Side-chain changes in a nanobody designed against a META domain-containing protein

The target is a META domain-containing protein from Flavobacterium: MKKLIVLFILVLISSCKSGKPAEPQFTKTGALDGNWVLEFVSGGDMQTLYPGNAPTLFVDLKQNRASGKNGCNNYSGPITVVGNRLNFSENMISTKMFCPGEGEKTYMNAIQKVNAFDIGTDGKLVLISGDIVVMRFVKN

The starting nanobody, numbered sequentially along its chain, is: QVQLQESGGGLVQAGGSLRLSCAVSGITFRELTMYWYRQAPGKQRELVAIIFSDGRAFYADSAKGRFTISRDNTKNTVYLQMDNLKPEDTAVYYCNAERGGDSYWGQGTQVTVSS

Predicted starting complex, target first:
């Protein structure tokens, strides 16, 4: 009984270790999941764009969807995540409240430029186009 | 006590180059994400570049192709190499790091680009 259990455990350990691809060197995909608050966006000053509450991003990796506030309206839609690559669908939808200023437009344009993400040792999420920082978030 | 100290600023003609340094003490440097910011008179402080602890670098759009951020973990120093400088690059340049919700800033170094 104990010898069969030990043999079974050894086989599982060997199989799991030898065939598994390494995690991405720059990011851990699971760390993207959860709630984020915008602190930087390319194309404008945060205080001017979002004098009230900053925009938010909720990432649901189980459903491959993102949602949140874009400075005014609620938005949601599909995302694609493979390693450190991230794309927001062109099919992102939002509520249609009228909102003065450039905040909503700036946010929604920014997420469409994103093609990658990374998380630094300070825990901040950067959303990237090539090597250009498009947006940066802090964990909520 | 954490200290960030910038150096290497100065007056340079348009098209010229400068290399900024930021020496870091009082904190484990090799694990930090480091930032360069700049602030022109009467303007908001703006992000210039980011370097992660593993050396990967990201740039604000205004800096792409002209500026290079780098780090030397043996000297606890982050650098900003600025090439093809333009008058609109005139600003005070700051290095920055964040850890555990605390934000650490240097005193800044002036860069002035004459036409």
């Amino acid at each position: 009984m104990k010898k069969l259990i030990v043999l079974f455990i050894l086989v599982l350990i060997s199989s799991c270790k030898s065939g598994k691809p390494a995690e991405p060197q720059f990011t851990k995909t699971g760390a993207l999941d959860g709630n984020w608050v915008l602190e930087f966006v390319s194309g404008g000053d945060m205080q001017t764009l979002y004098p009230g509450n900053a925009p938010t991003l909720f990432v649901d990796l189980k459903q491959n969807r993102a949602s949140g506030k874009n400075g005014c309206n609620n938005y949601s839609g599909p995302i694609t995540v493979v390693g450190n690559r991230l794309n927001f669908s062109e099919n992102m939808i939002s509520t249609k409240m009228f909102c003065p200023g450039e905040g909503e437009k700036t946010y929604m344009n920014a997420i469409q430029k994103v093609n990658a993400f990374d998380i630094g040792t300070d825990g901040k999420l950067v959303l990237i186009s090539g090597d250009i920082v498009v947006m940066r978030f802090v964990k909520n | 006590q954490v200290q960030l100290q910038e150096s290497g600023g100065g007056l340079v003609q348009a098209g010229g180059s400068l290399r900024l340094s930021c020496a870091v003490s009082g904190i484990t440097f090799r694990e930090l994400t480091m930032y360069w910011y700049r602030q022109a008179p009467g303007k908001q402080r703006e992000l210039v570049a980011i370097i992660f602890s593993d050396g990967r670098a990201f740039y604000a759009d205004s800096a792409k192709g002209r500026f290079t951020i780098s780090r030397d973990n043996t000297k606890n120093t982050v650098y900003l190499q600025m090439d093809n400088l333009k008058p609109e690059d005139t600003a005070v340049y700051y290095c920055n790091a964040e850890r555990g919700g605390d934000s650490y800033w240097g005193q800044g170094t002036q860069v002035t680009v004459s036409s």

Nothing here has been assayed, and all structures and effects on binding are model predictions.

The first variant changes two CDR2 residues: Ser53, which grazes target Thr121, to Met, and Arg56, which forms a salt bridge with target Asp118, to Leu. The pair is expected to reduce affinity greatly. No reliable complex emerges, perhaps because leucine cannot pair with the aspartate, although the bulkier methionine may also contribute.

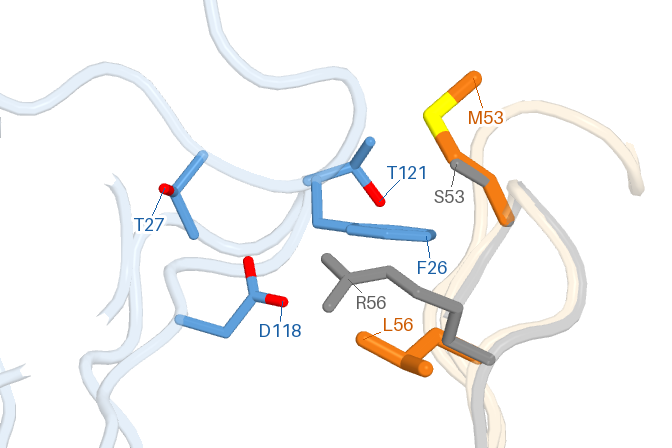
Ser53 to Met and Arg56 to Leu near target Asp118 and Thr121, with old side chains gray, new ones orange and target residues blue. Each close-up shows one of several predicted models, with close polar atoms joined by dashes; a bond that most other predictions lack is treated as absent in the text.

In CDR1, Thr33 hydrogen-bonds to target Thr121 through both backbone and side chain. It becomes Gly, while CDR2 Asp54, which has no lasting contact, becomes Glu. The predicted effect is strongly negative, and the nanobody cannot be placed with confidence. Glycine removes a bonding hydroxyl and loosens the backbone, making it the likelier cause.

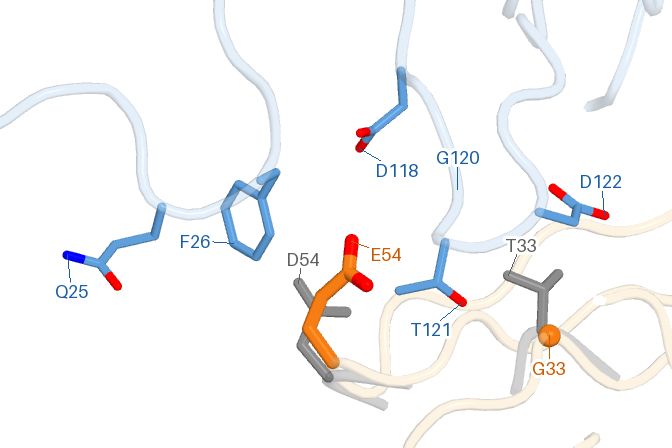
Thr33 to Gly and Asp54 to Glu, with target Gly120, Thr121 and Asp122.

Tyr59 in CDR2, whose backbone bonds to those of target Asp131 and Val133, is next changed to Asn. This is computed to be unfavorable. The backbone bonds survive and nearby packing increases, but binder Glu98 now lies close to the similarly charged target Asp122. The tyrosine ring may help hold the nanobody in its binding geometry.

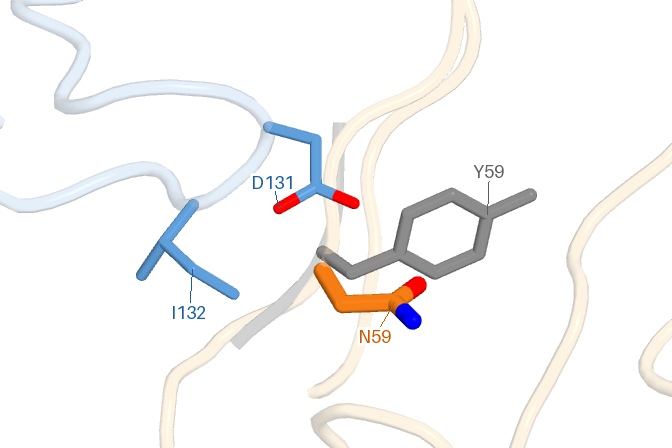
Tyr59 to Asn beside target Asp131 and Ile132.

Leu32 to Thr alters a CDR1 residue that only brushes target Thr121. Affinity is expected to fall. Threonine is equally peripheral, but neighboring Thr33 loses two hydrogen bonds to Thr121, and binder Glu98 approaches target Asp122. Leucine probably helps shape the loop that presents Thr33.

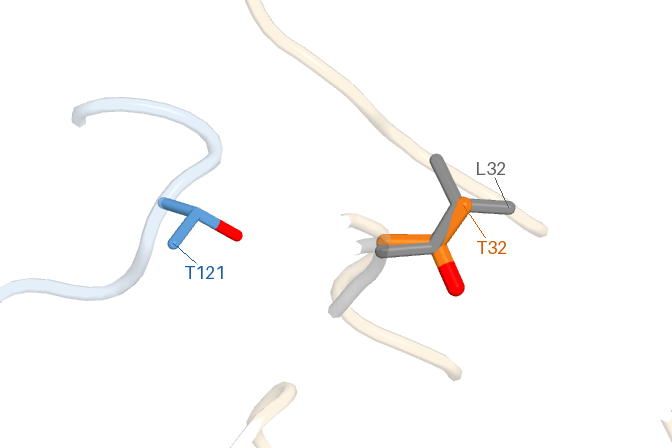
Leu32 to Thr near target Thr121.

Another CDR2 variant combines Asp54 to Trp with Ala57 to Lys; the aspartate has no steady partner, and the alanine scarcely reaches target Asp131. The pair is computed to be highly unfavorable. Tryptophan packs against target Glu23, Pro24 and Gly120, while lysine stays marginal. Binder Thr33 again loses two bonds to target Thr121, suggesting that the added packing comes at the expense of a more useful contact.

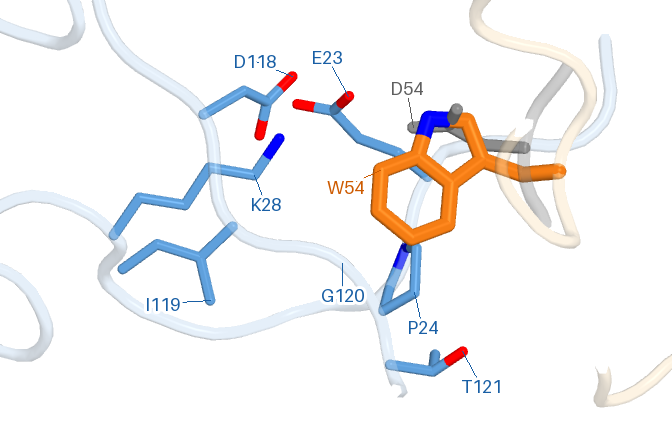
Asp54 to Trp, with target Glu23, Pro24, Gly120 and Thr121.

Arg56 to Ser and Phe58 to Ile together replace the salt-bridge partner of target Asp118 and a CDR2 ring resting on target Ile128 and Val133. A large reduction in affinity is predicted. No dependable binding arrangement is found, plausibly because both a charge pair and a broad nonpolar face disappear.

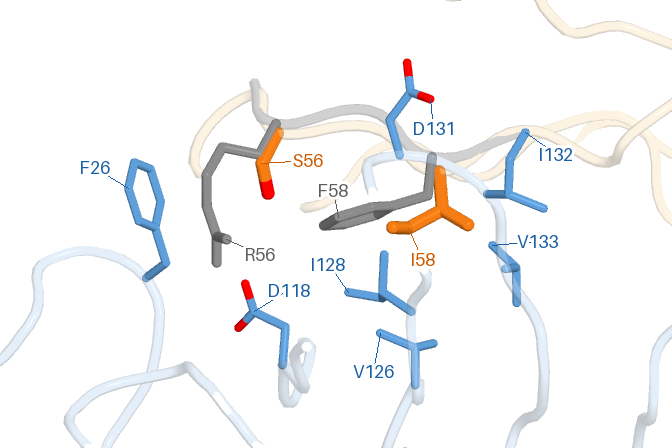
Arg56 to Ser and Phe58 to Ile, with target Asp118, Ile128 and Val133.

Ile50 in CDR2 packs against target Val133, and Tyr59 makes its backbone bonds alongside. Both are changed to Leu. The predicted effect is markedly negative, leaving the placement uncertain. Leucine branches differently from isoleucine and lacks tyrosine's ring, so either change could disturb the fit along this target strand.

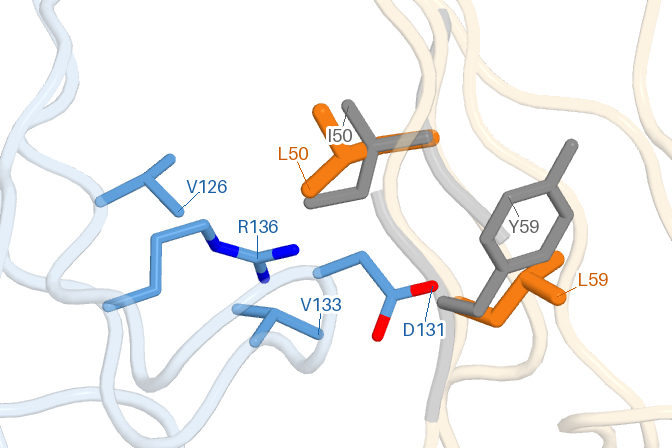
Ile50 to Leu and Tyr59 to Leu near target Asp131 and Val133.

Phe58 to Asn changes only the ring lying on target Ile128 and Val133. This is expected to reduce affinity sharply, and it yields no convincing complex. A small polar amide is probably a poor cover for these hydrophobic strand residues.

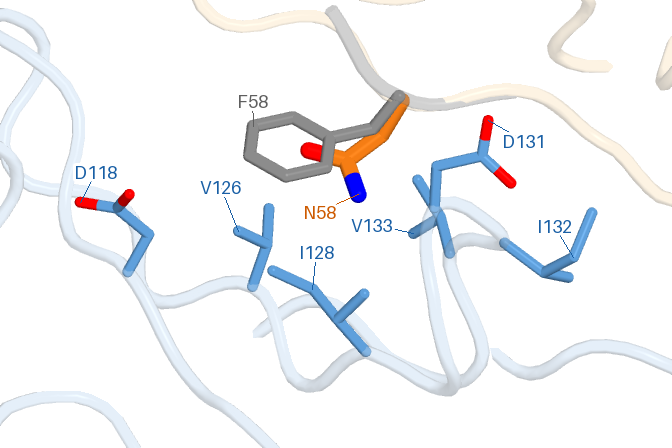
Phe58 to Asn, with target Val126, Ile128 and Val133.

The next variant pairs Tyr35 to Leu with Phe52 to Trp. In CDR1, Tyr35 hydrogen-bonds to target Asp122 and leans on Arg136; in CDR2, Phe52 covers target Asp118, Ile119 and Gly120. The combination is computed to be very unfavorable, with no well-defined complex. Leucine cannot supply the hydrogen bond, and tryptophan may crowd the strand.

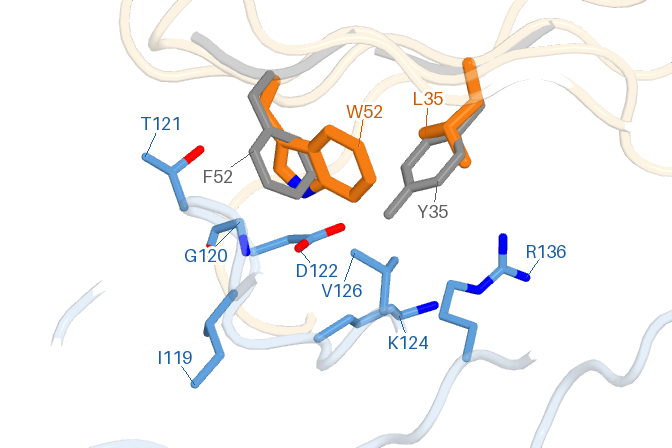
Tyr35 to Leu and Phe52 to Trp, with target Gly120, Asp122 and Arg136.

Asp54 to Ser and Arg56 to Lys alter a residue with no stable contact and the one paired with target Asp118. The predicted effect is positive, and this becomes the best design so far. Lysine keeps the salt bridge, serine finds no steady partner, and binder Phe58 gains packing on target Val126. Removing a negative charge near an acidic surface may help, although the two changes cannot be separated.

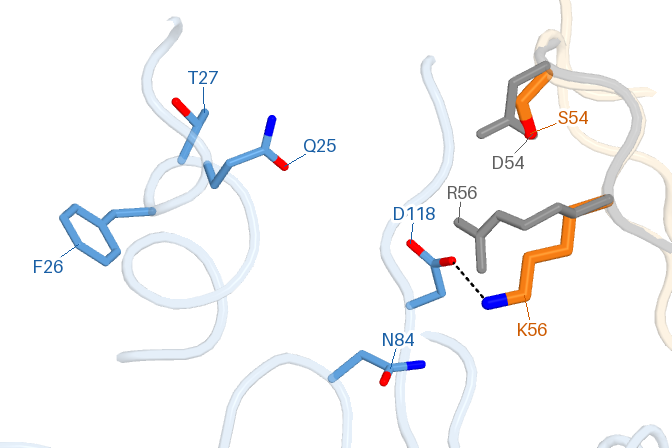
Asp54 to Ser and Arg56 to Lys, with target Phe26, Thr27 and Asp118.

On this background, Tyr35, which contacts target Asp122 and Arg136, becomes Lys. Affinity is expected to drop steeply, and the docking becomes unreliable. Lysine could in principle pair with the aspartate, but it loses the ring and would bring positive charge near target Arg136 and Lys124.

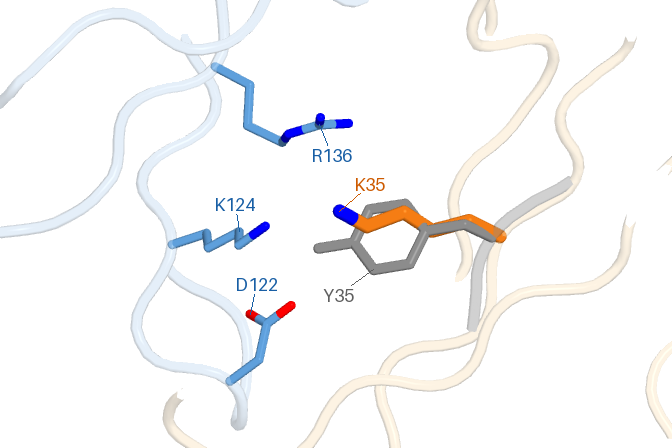
Tyr35 to Lys among target Asp122, Lys124 and Arg136.

Leu32, at the fringe of target Thr121, is then changed to Pro. The predicted effect is strongly negative. Proline makes the same glancing contact, so the contacts do not explain the result. As with threonine, an effect on loop shape is plausible.

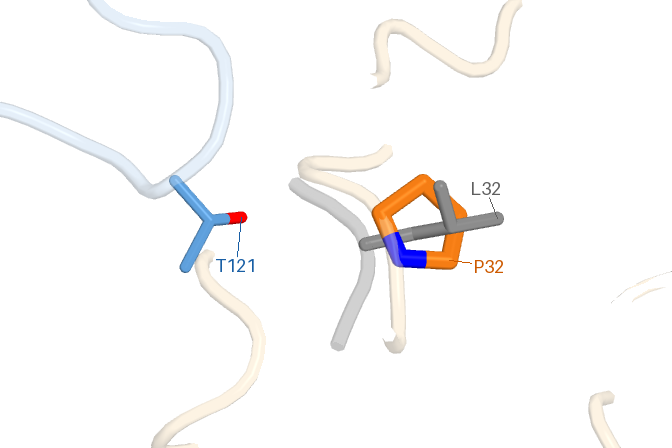
Leu32 to Pro near target Thr121.

Phe58 to Tyr adds a hydroxyl to the ring now packed on target Val126, Ile128 and Val133. The change is expected to enhance affinity and is carried forward. Tyrosine hydrogen-bonds to target Asp118 and packs against it, Ile128, Asp131 and Val133, while binder Phe52 reaches target Val126. Binder Lys56 loses its salt bridge, suggesting that the hydroxyl can take over as the partner of Asp118 while the ring preserves the hydrophobic cover.

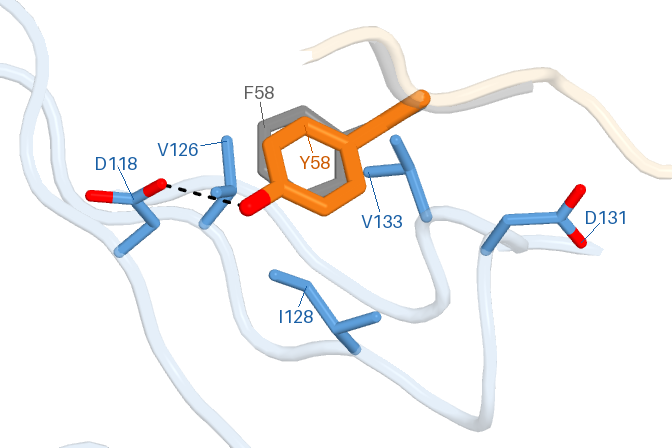
Phe58 to Tyr, with target Asp118, Ile128, Asp131 and Val133.

Phe52 to Leu is next combined with Glu98 to Ala. The phenylalanine covers target Asp118 to Gly120 and Val126; the CDR3 glutamate forms a salt bridge with target Lys124 but also presses against Asp122. The pair is computed to be favorable, giving a new best design so far. Leucine retains packing on Asp118 and Gly120, alanine rests on Asp122, and binder Gly100 gains a backbone bond to target Thr121. Relief of charge repulsion may outweigh the lost salt bridge, though the smaller residue at 52 could also help.

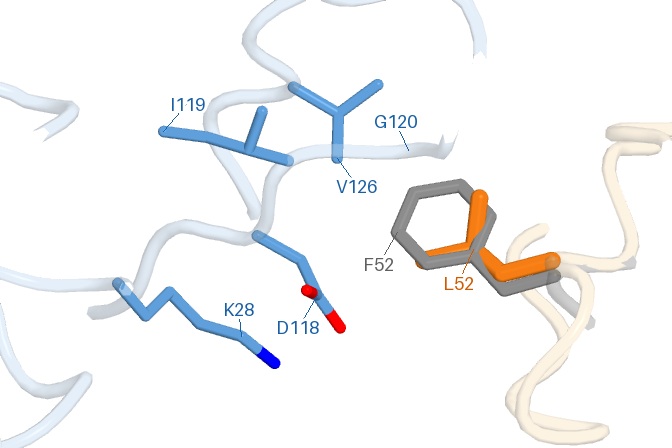
Phe52 to Leu, with target Asp118, Ile119, Gly120 and Val126.

Ile50 to Met and Tyr58 to Arg replace two residues packed on target Val133, the tyrosine also bonding to Asp118 and covering Val126 and Ile128. The pair is expected to reduce affinity severely. No trustworthy complex results. Arginine might reach the aspartate but probably suits the hydrophobic patch poorly, and methionine's share is unknown.

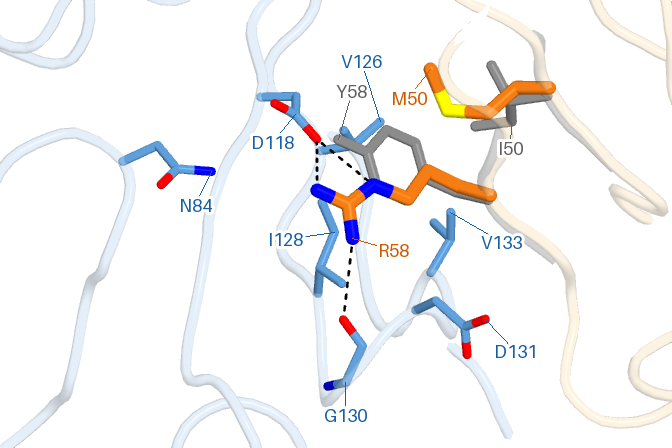
Ile50 to Met and Tyr58 to Arg, with target Asp118, Ile128 and Val133.

In CDR3, Ala98, resting on target Asp122, becomes Lys, and Gly100, backbone-bonded to target Thr121, becomes Gln. The predicted effect is heavily negative, with the nanobody's position unresolved. Lysine may be repelled by target Lys124, and glutamine may hinder a close backbone approach that glycine allows.

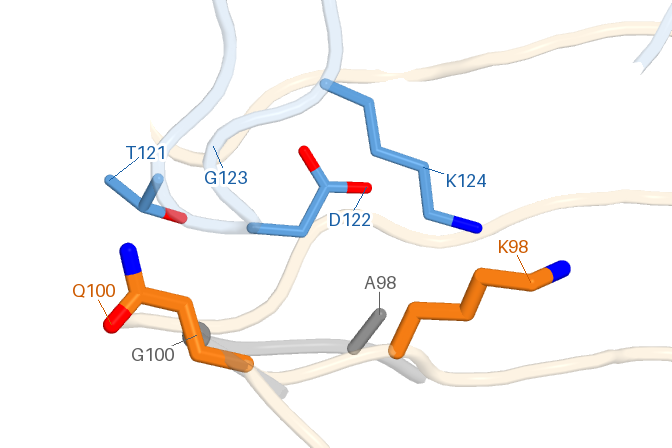
Ala98 to Lys and Gly100 to Gln, with target Thr121, Asp122 and Lys124.

The best design overall carries Phe52 to Leu, Asp54 to Ser, Arg56 to Lys, Phe58 to Tyr and Glu98 to Ala. Its interface is confidently modelled, and its predicted affinity is far above that of the starting nanobody.

Its sequence is: QVQLQESGGGLVQAGGSLRLSCAVSGITFRELTMYWYRQAPGKQRELVAIILSSGKAYYADSAKGRFTISRDNTKNTVYLQMDNLKPEDTAVYYCNAARGGDSYWGQGTQVTVSS

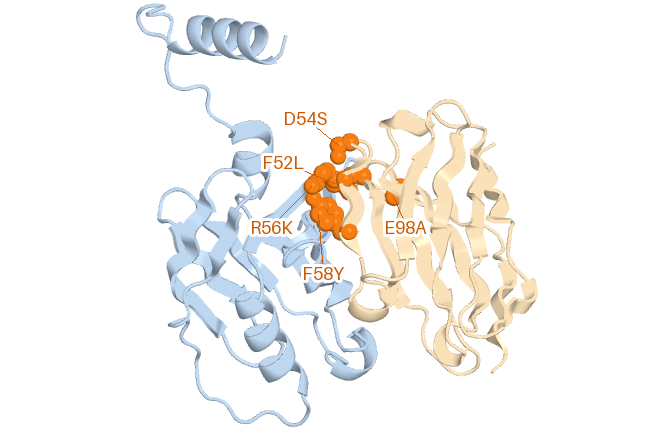
The final complex, with the target pale blue, the nanobody pale orange and the changed side chains as orange spheres.

Against this target, the predictions favor an aromatic residue at binder position 58, preferably tyrosine, to cover target Val126, Ile128 and Val133 while bonding to Asp118. They favor keeping Ile50 and Tyr59 beside that patch, and leucine at 52 over target Gly120. Around target Thr121 and Asp122, they favor the hydroxyls of binder Thr33 and Tyr35, a supporting Leu32, and small residues at 98 and 100. Ser54 and Lys56 are favored as a pair, although the salt bridge at 56 appears dispensable once Tyr58 is present. Framework Tyr37, Gln44, Leu47 and Lys64 contact target Arg136, Asp45, Phe40 and Asp131, respectively, but remain untested.

The predictions argue against losing the ring at 35, 58 or 59 and against disturbing the bonds between binder Thr33 and target Thr121. Less certainly, because these changes come in pairs, they disfavor tryptophan at 52 or 54 and either charge at 98, where the target presents an acidic and a basic side chain close together.